# Refining a minibinder against the fine tangled pili major subunit

The target was the fine tangled pili major subunit of Haemophilus ducreyi. Binding was never measured, and all structures and outcomes here are computed predictions.

Target sequence: MRSKTITFPVLKLTGQSQALTNDMHKNADHTVPGLTVATGHLIAEALQMRLQGLNELALILKHAHWNVVGPQFIAVHEMLDSQVDEVRDFIDEIAERMATLGVAPNGLSGNLVETRQSPEYPLGRATAQDHLKLIDLYYSHNIEAHRVVLEHNGHLDPISEDLLVAQTRSLEKLQWFIRAHLDNGNGNI

Starting 85-residue binder: GMTVEEMFARASALFKSGTDDAAEVEELLRLIRTFNSSATPAQAERVADLALEGDREDFAVALVALAGTSSKRSIVRRRLGLRRR

Modelled complex:
Amino acid sequence: MRSKTITFPVLKLTGQSQALTNDMHKNADHTVPGLTVATGHLIAEALQMRLQGLNELALILKHAHWNVVGPQFIAVHEMLDSQVDEVRDFIDEIAERMATLGVAPNGLSGNLVETRQSPEYPLGRATAQDHLKLIDLYYSHNIEAHRVVLEHNGHLDPISEDLLVAQTRSLEKLQWFIRAHLDNGNGNI
Amino acid sequence: GMTVEEMFARASALFKSGTDDAAEVEELLRLIRTFNSSATPAQAERVADLALEGDREDFAVALVALAGTSSKRSIVRRRLGLRRR
Repeated sequence: MRSKTITFPVLKLTGQSQALTNDMHKNADHTVPGLTVATGHLIAEALQMRLQGLNELALILKHAHWNVVGPQFIAVHEMLDSQVDEVRDFIDEIAERMATLGVAPNGLSGNLVETRQSPEYPLGRATAQDHLKLIDLYYSHNIEAHRVVLEHNGHLDPISEDLLVAQTRSLEKLQWFIRAHLDNGNGNI
Repeated sequence: GMTVEEMFARASALFKSGTDDAAEVEELLRLIRTFNSSATPAQAERVADLALEGDREDFAVALVALAGTSSKRSIVRRRLGLRRR
């Protein structure tokens, strides 16, 4: 064996592959008809705030889907995976709207970790109740963040506003499913 | 260089001009991303205060500019705080 130590492979970009990264551009010189470029690009930056929030939520839902144990396992295991699919559809809608407006969507993990506005979700096996109590807080966080963008930036582009309104309606429905599992039967969580 | 107040005023003016000039749009986005990545808490609070004294478009720019800071929540709470007190 010629190696002095065993290490995991590390990717380095060199030569022609490094040159490819230099040709990547963040912004178009245009946007959609009916918006100024400044407006189209500013609303796309507001959408970026929501893209990273939903990316985190999707990771959290999938993580809990793998790590739930105990009572209500199968119902919660399957429900959470269905919700991951819906949240991933919302992620794609936001990202493609950003691209349409002329701004490259940043769905990369480094940006998410650098910019998130919530604590990292804890690692661990836990009951459905314990995971769902935390997930409820992350749903509330994301719904509130959608509503903040709607209230303060929605007027910039009615089309992006409509997209976020529809997603907010759906996110609130998904949270209702979470809360229905947490309800003690008397309307108390 | 420019103070945080001057940088925000420049970003807001660029936005309000409705510019389609590539260099001006790039300057606007660069200023916003600089606030997002580099504003200290004190600087973010100054921008939040300026936005609250300004018009609706100043607020819209500030919300995006402060996206990566705790001052985004502060600007929203201050705007709503008059209704909650």

The starting design lay across a mostly helical surface. Binder F15, V25 and V64 covered a largely nonpolar patch around target V37, A38 and L42, while binder T19 and D20 hydrogen-bonded to the adjacent target backbone. Binder F59, L63 and V76 rested against a second patch at target V148 and H152. Binder K72 touched target M49, and binder R33 formed a salt bridge with target E45.

Step 1. According to the prediction, A22P, F59L and V64P together made the binder far worse at holding the target. Binder F59 had touched target H152, and binder V64 target L42, E45 and A46. The variant could not be placed reliably, so the cause was unclear, and the starting design stayed.

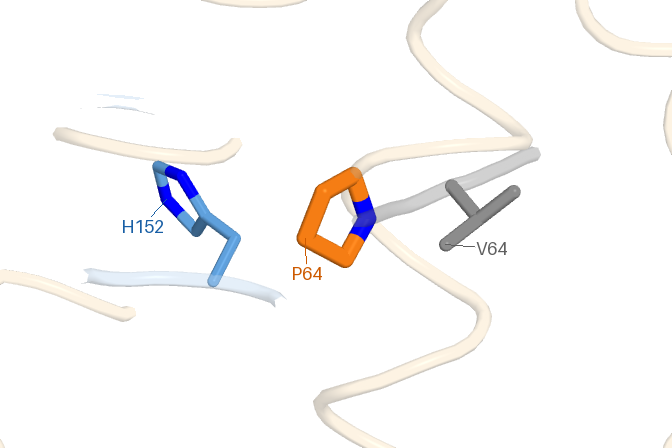
V64P with target H152, the old binder overlaid on the new pose; close-ups show old side chains gray, new ones orange and target residues blue. Here and below, any dashes link polar atoms that lie close in one sampled model; a bond that most other predictions lack is treated as absent in the text.

Step 2. Applied to the starting binder, A22P, V64P and K72F were predicted to be beneficial for binding. Binder P22 gained contact with target D29, binder P64 kept only target E45, and binder F72 lay against target Q117 as well as M49. An aromatic ring may suit methionine better than lysine does, but no replacement was tested alone. This became the best design so far.

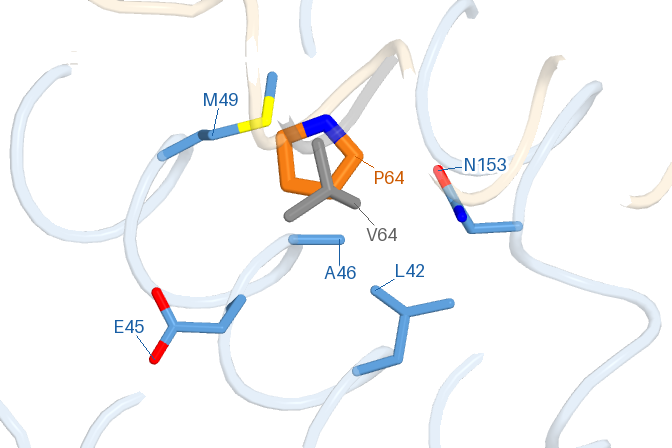
V64P among target L42, E45, A46, M49 and N153.

Step 3. As far as predicted binding went, S12T, S71A and L80F were jointly neutral. Binder F80 reached target E151 and H152, while positions 12 and 71 stayed off the interface. Binder L63 gained target H152 but lost M49 and V149, perhaps cancelling the benefit. The set was not kept.

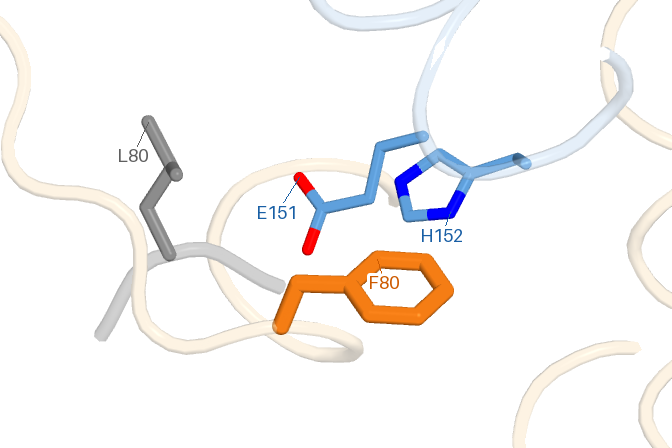
L80F with target E151 and H152, the old binder overlaid on the new pose.

Step 4. The variant with L80F alone was predicted to bind better. Where leucine had made no lasting contact, binder F80 packed against target H152 and formed a backbone hydrogen bond with it. A flat ring plausibly suited the histidine, and L80F was carried forward.

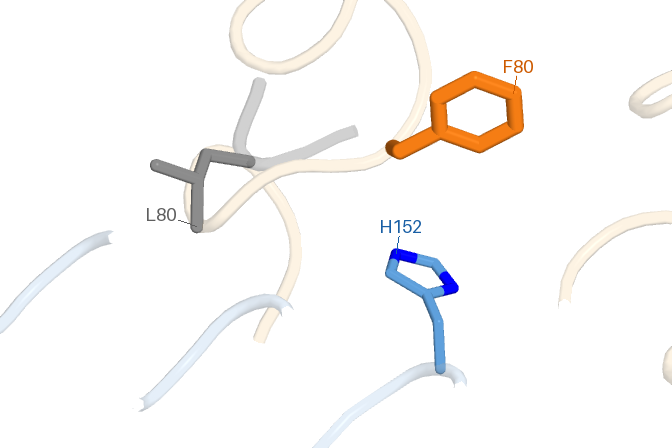
L80F with target H152, the old binder overlaid on the new pose.

Step 5. From what the model said, D20N likely had no effect on binding. Binder N20 kept the hydrogen bond to the backbone of target V37 and added contact with T36, suggesting that this bond did not need a charge. D20 stayed.

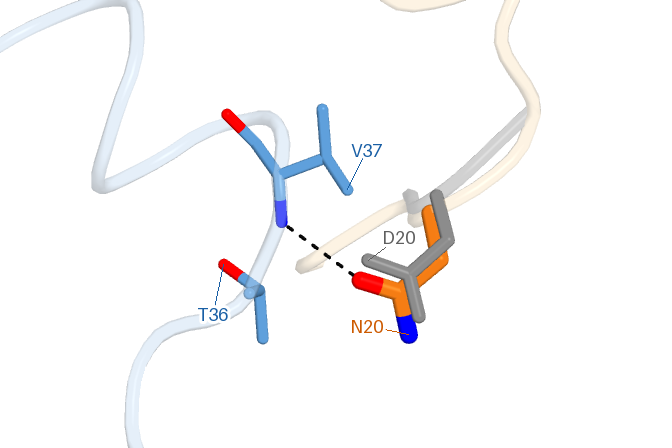
D20N beside target T36 and V37.

Step 6. According to the prediction, S12T, F59L and A65F made the binder slightly better at holding the target. Binder positions 12 and 65 made no lasting contact, and position 59 only grazed target H152 before and after. The gain may have been indirect, as binder E57 gained a hydrogen bond to target H155 and binder P64 reached target L42. All three were kept.

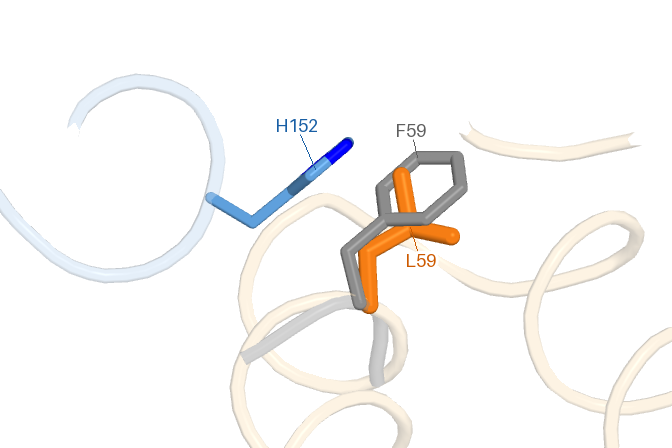
F59L beside target H152.

Step 7. Applied to this binder, L29R was predicted to be detrimental to binding. Binder L29 had rested on target H41 and E45, whereas arginine touched target N27 and formed a salt bridge with E45. The charge pair apparently did not repay the lost packing, and L29 stayed.

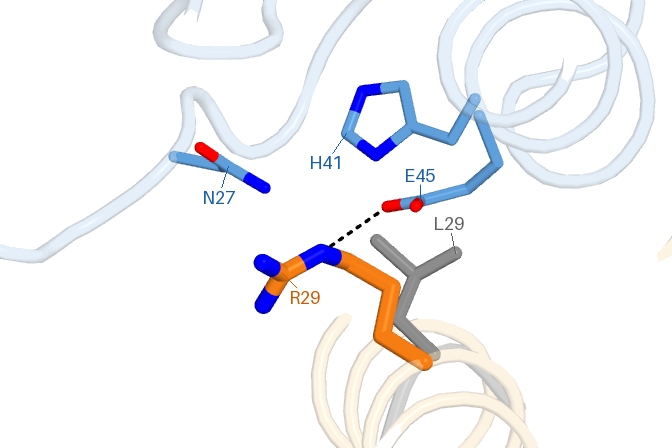
L29R with target N27, H41 and E45.

Step 8. As far as modelled binding went, A60M was strongly detrimental. Binder A60 had sat against target L156, with a backbone hydrogen bond to target N153. No dependable pose emerged with methionine, possibly for lack of room, and it was dropped.

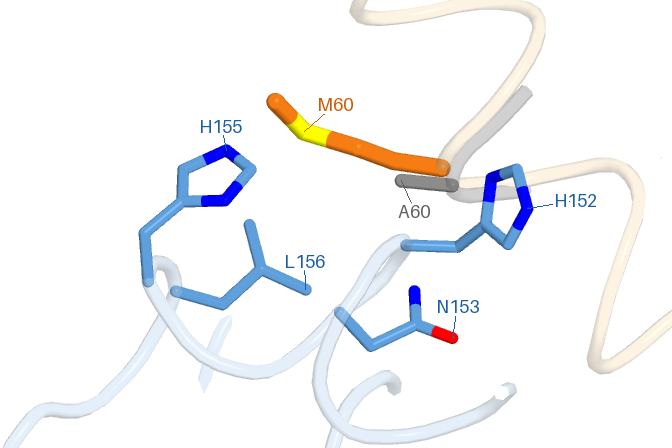
A60M among target H152, N153, H155 and L156.

Step 9. The V25Q, L29A and R56A variant was predicted to bind far worse. Binder V25 and L29 had covered target V37, A38, H41 and E45, and binder R56 had leaned on target H155. Making one side chain polar and shortening two probably removed useful packing, though the new placement was too uncertain to tell. None was kept.

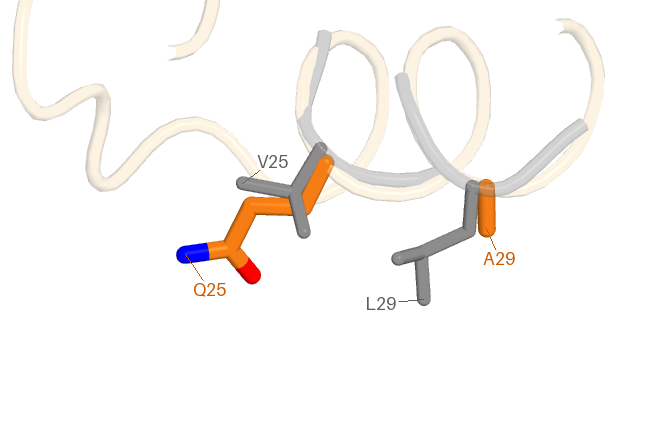
V25Q and L29A, the old binder overlaid on the new pose, with no target residue near enough to draw.

Step 10. From what the model said, T19I, R73H and L82W likely diminished binding greatly. Binder T19 and R73 had hydrogen-bonded to the target backbone at A38 and Q117, and binder L82 had touched target R147 and V148. Without a trustworthy new pose, the loss could not be traced, and the set was discarded.

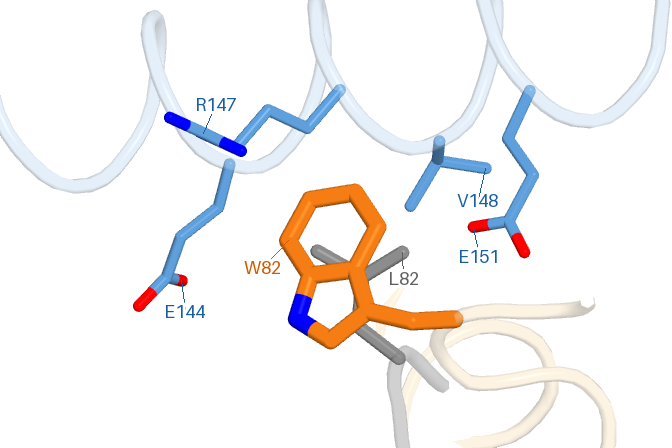
L82W with target E144, R147, V148 and E151.

Step 11. According to the prediction, L14I, D20Y and V61M made the binder far worse at holding the target. Binder L14 and V61 had only brushed target A38 and L42. Tyrosine may have been too bulky to reproduce the bond from binder D20 to target V37, but the variant had no clear placement and was dropped.

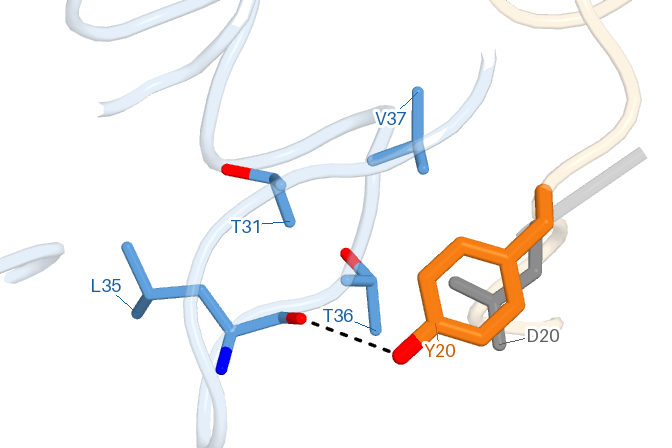
D20Y with target T31, L35, T36 and V37.

Step 12. Applied together, L14I, R56G and L82E were predicted to be detrimental to binding. Binder I14 lost a faint contact with target A38, and binder G56 lost target H155. Binder E82 traded packing on target R147 and V148 for a place near E144, where like charges probably repelled. The best design so far was unchanged.

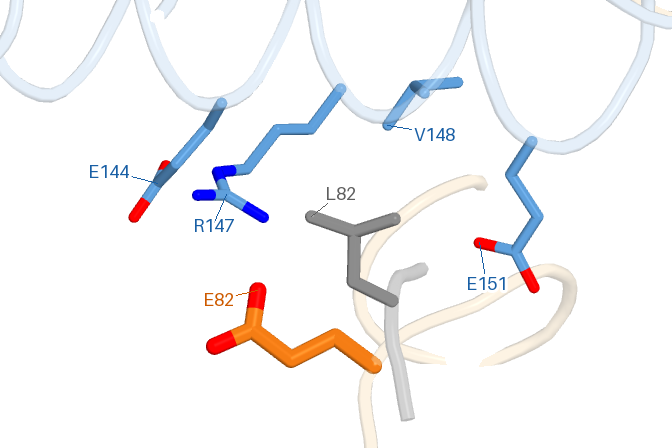
L82E with target E144, R147, V148 and E151.

Step 13. For predicted binding, T19S, L29A and P64A were strongly detrimental. Binder T19 had bonded to target A38 through its backbone, which serine could in principle also do. The alanines may have thinned the packing over target H41, L42, E45 and A46, although no reliable pose showed this. The set was rejected.

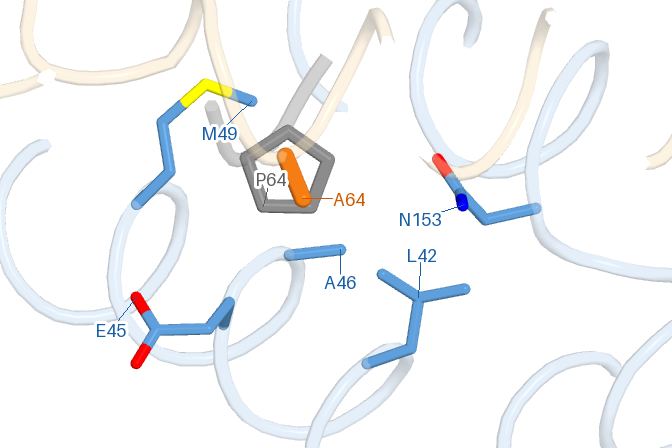
P64A among target L42, E45, A46, M49 and N153.

Step 14. The R73T variant was expected to bind about equally well. Binder T73 still hydrogen-bonded to the backbone of target Q117, so arginine's length and charge seemed dispensable. The replacement was not adopted.

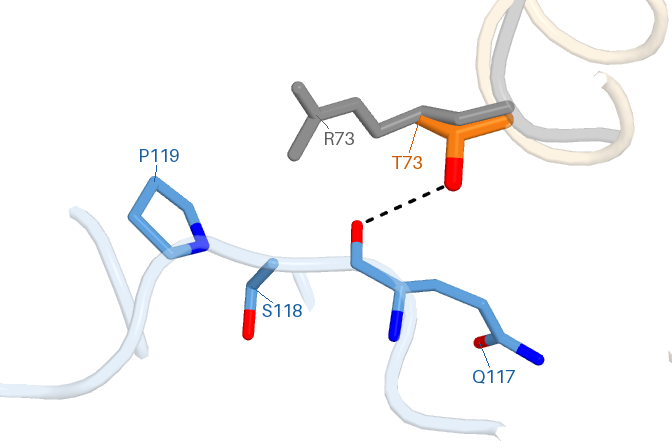
R73T beside target Q117, S118 and P119.

Step 15. From what the model said, S37A, E53Q and S71A likely enhanced binding. None of these binder positions made lasting contact before or after, so the interface did not explain the gain. Alanine favors helices more than serine does and may have steadied the fold. All three were carried forward.

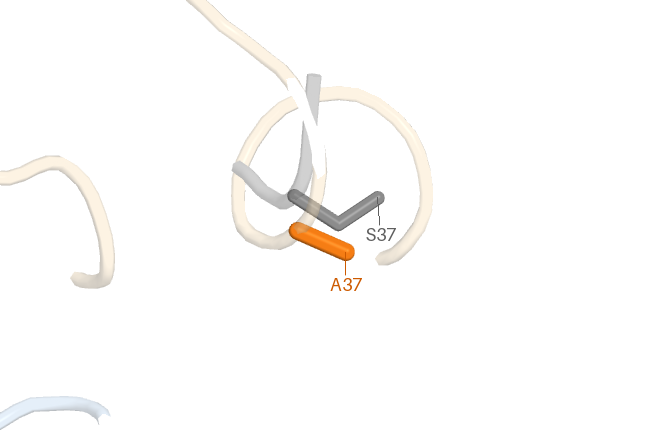
S37A, with no target residue near enough to draw.

Step 16. According to the prediction, D20F, R33Y and R73E made the binder far worse at holding the target. Binder F20 could not supply the side-chain hydrogen bond to target V37, nor binder Y33 the salt bridge to target E45. Binder R73 had also met target Q117 and H141. Any of these changes could have mattered, but the pose was uncertain, and the set was dropped.

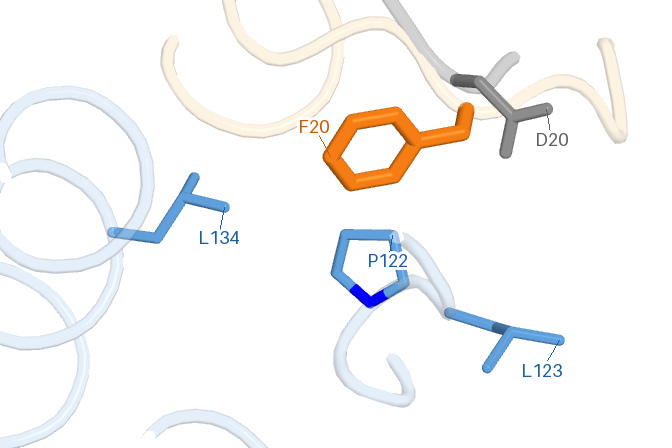
D20F with target P122, L123 and L134, the old binder overlaid on the new pose.

Step 17. Applied to this binder, I32L, G68T and F72Q were predicted to be highly detrimental to binding. Binder L32 still only skimmed target L42 and E45, and binder T68 settled against target T115. Binder Q72, however, lost target M49 and Q117, while binder P22 and L29 also lost their packing. Removal of the ring was a plausible but unisolated cause, and none was kept.

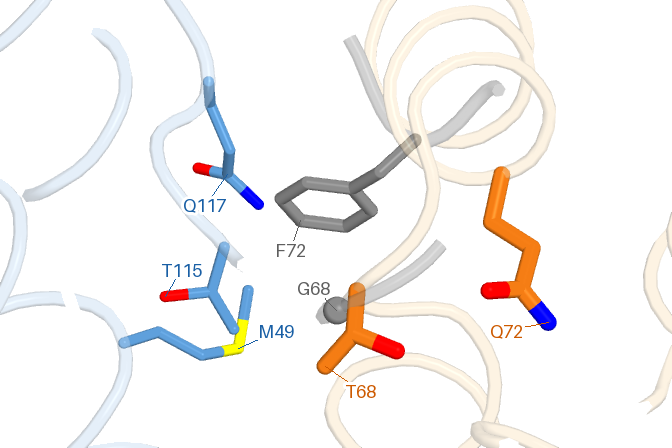
G68T and F72Q with target M49, T115 and Q117.

The best design overall came from step 15 and carried S12T, A22P, S37A, E53Q, F59L, V64P, A65F, S71A, K72F and L80F. It was predicted to bind far better than the start, with a confidently modelled interface.

Final sequence: GMTVEEMFARATALFKSGTDDPAEVEELLRLIRTFNASATPAQAERVADLALQGDREDLAVALPFLAGTSAFRSIVRRRFGLRRR

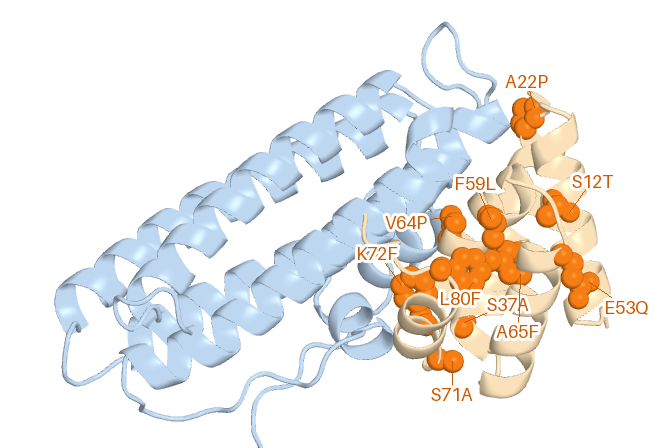
The final complex, with the target pale blue, the binder pale orange and side chains that differ from the start as orange spheres.

The predictions favored largely nonpolar packing across the target's helices: binder F15, V25, L29 and P64 over the target face from V37 to A46, and binder L63, V76 and L82 around target V148. They favored a small residue at binder position 60 and an aromatic ring at 80, against target H152. A ring at binder position 72, against target M49, also looked useful, though only in combined replacements.

Around this packing, the favored designs kept binder R33 paired with target E45, binder R56 and E57 on target H155, and the backbone bond from binder T19 to target A38. Binder positions 20 and 73 accepted uncharged hydrogen-bonding side chains. The predictions argued against bulk at binder position 60 and arginine at 29 and, less certainly, against aromatics at 20, an acid at 82, and shrinking the packing residues or making them polar.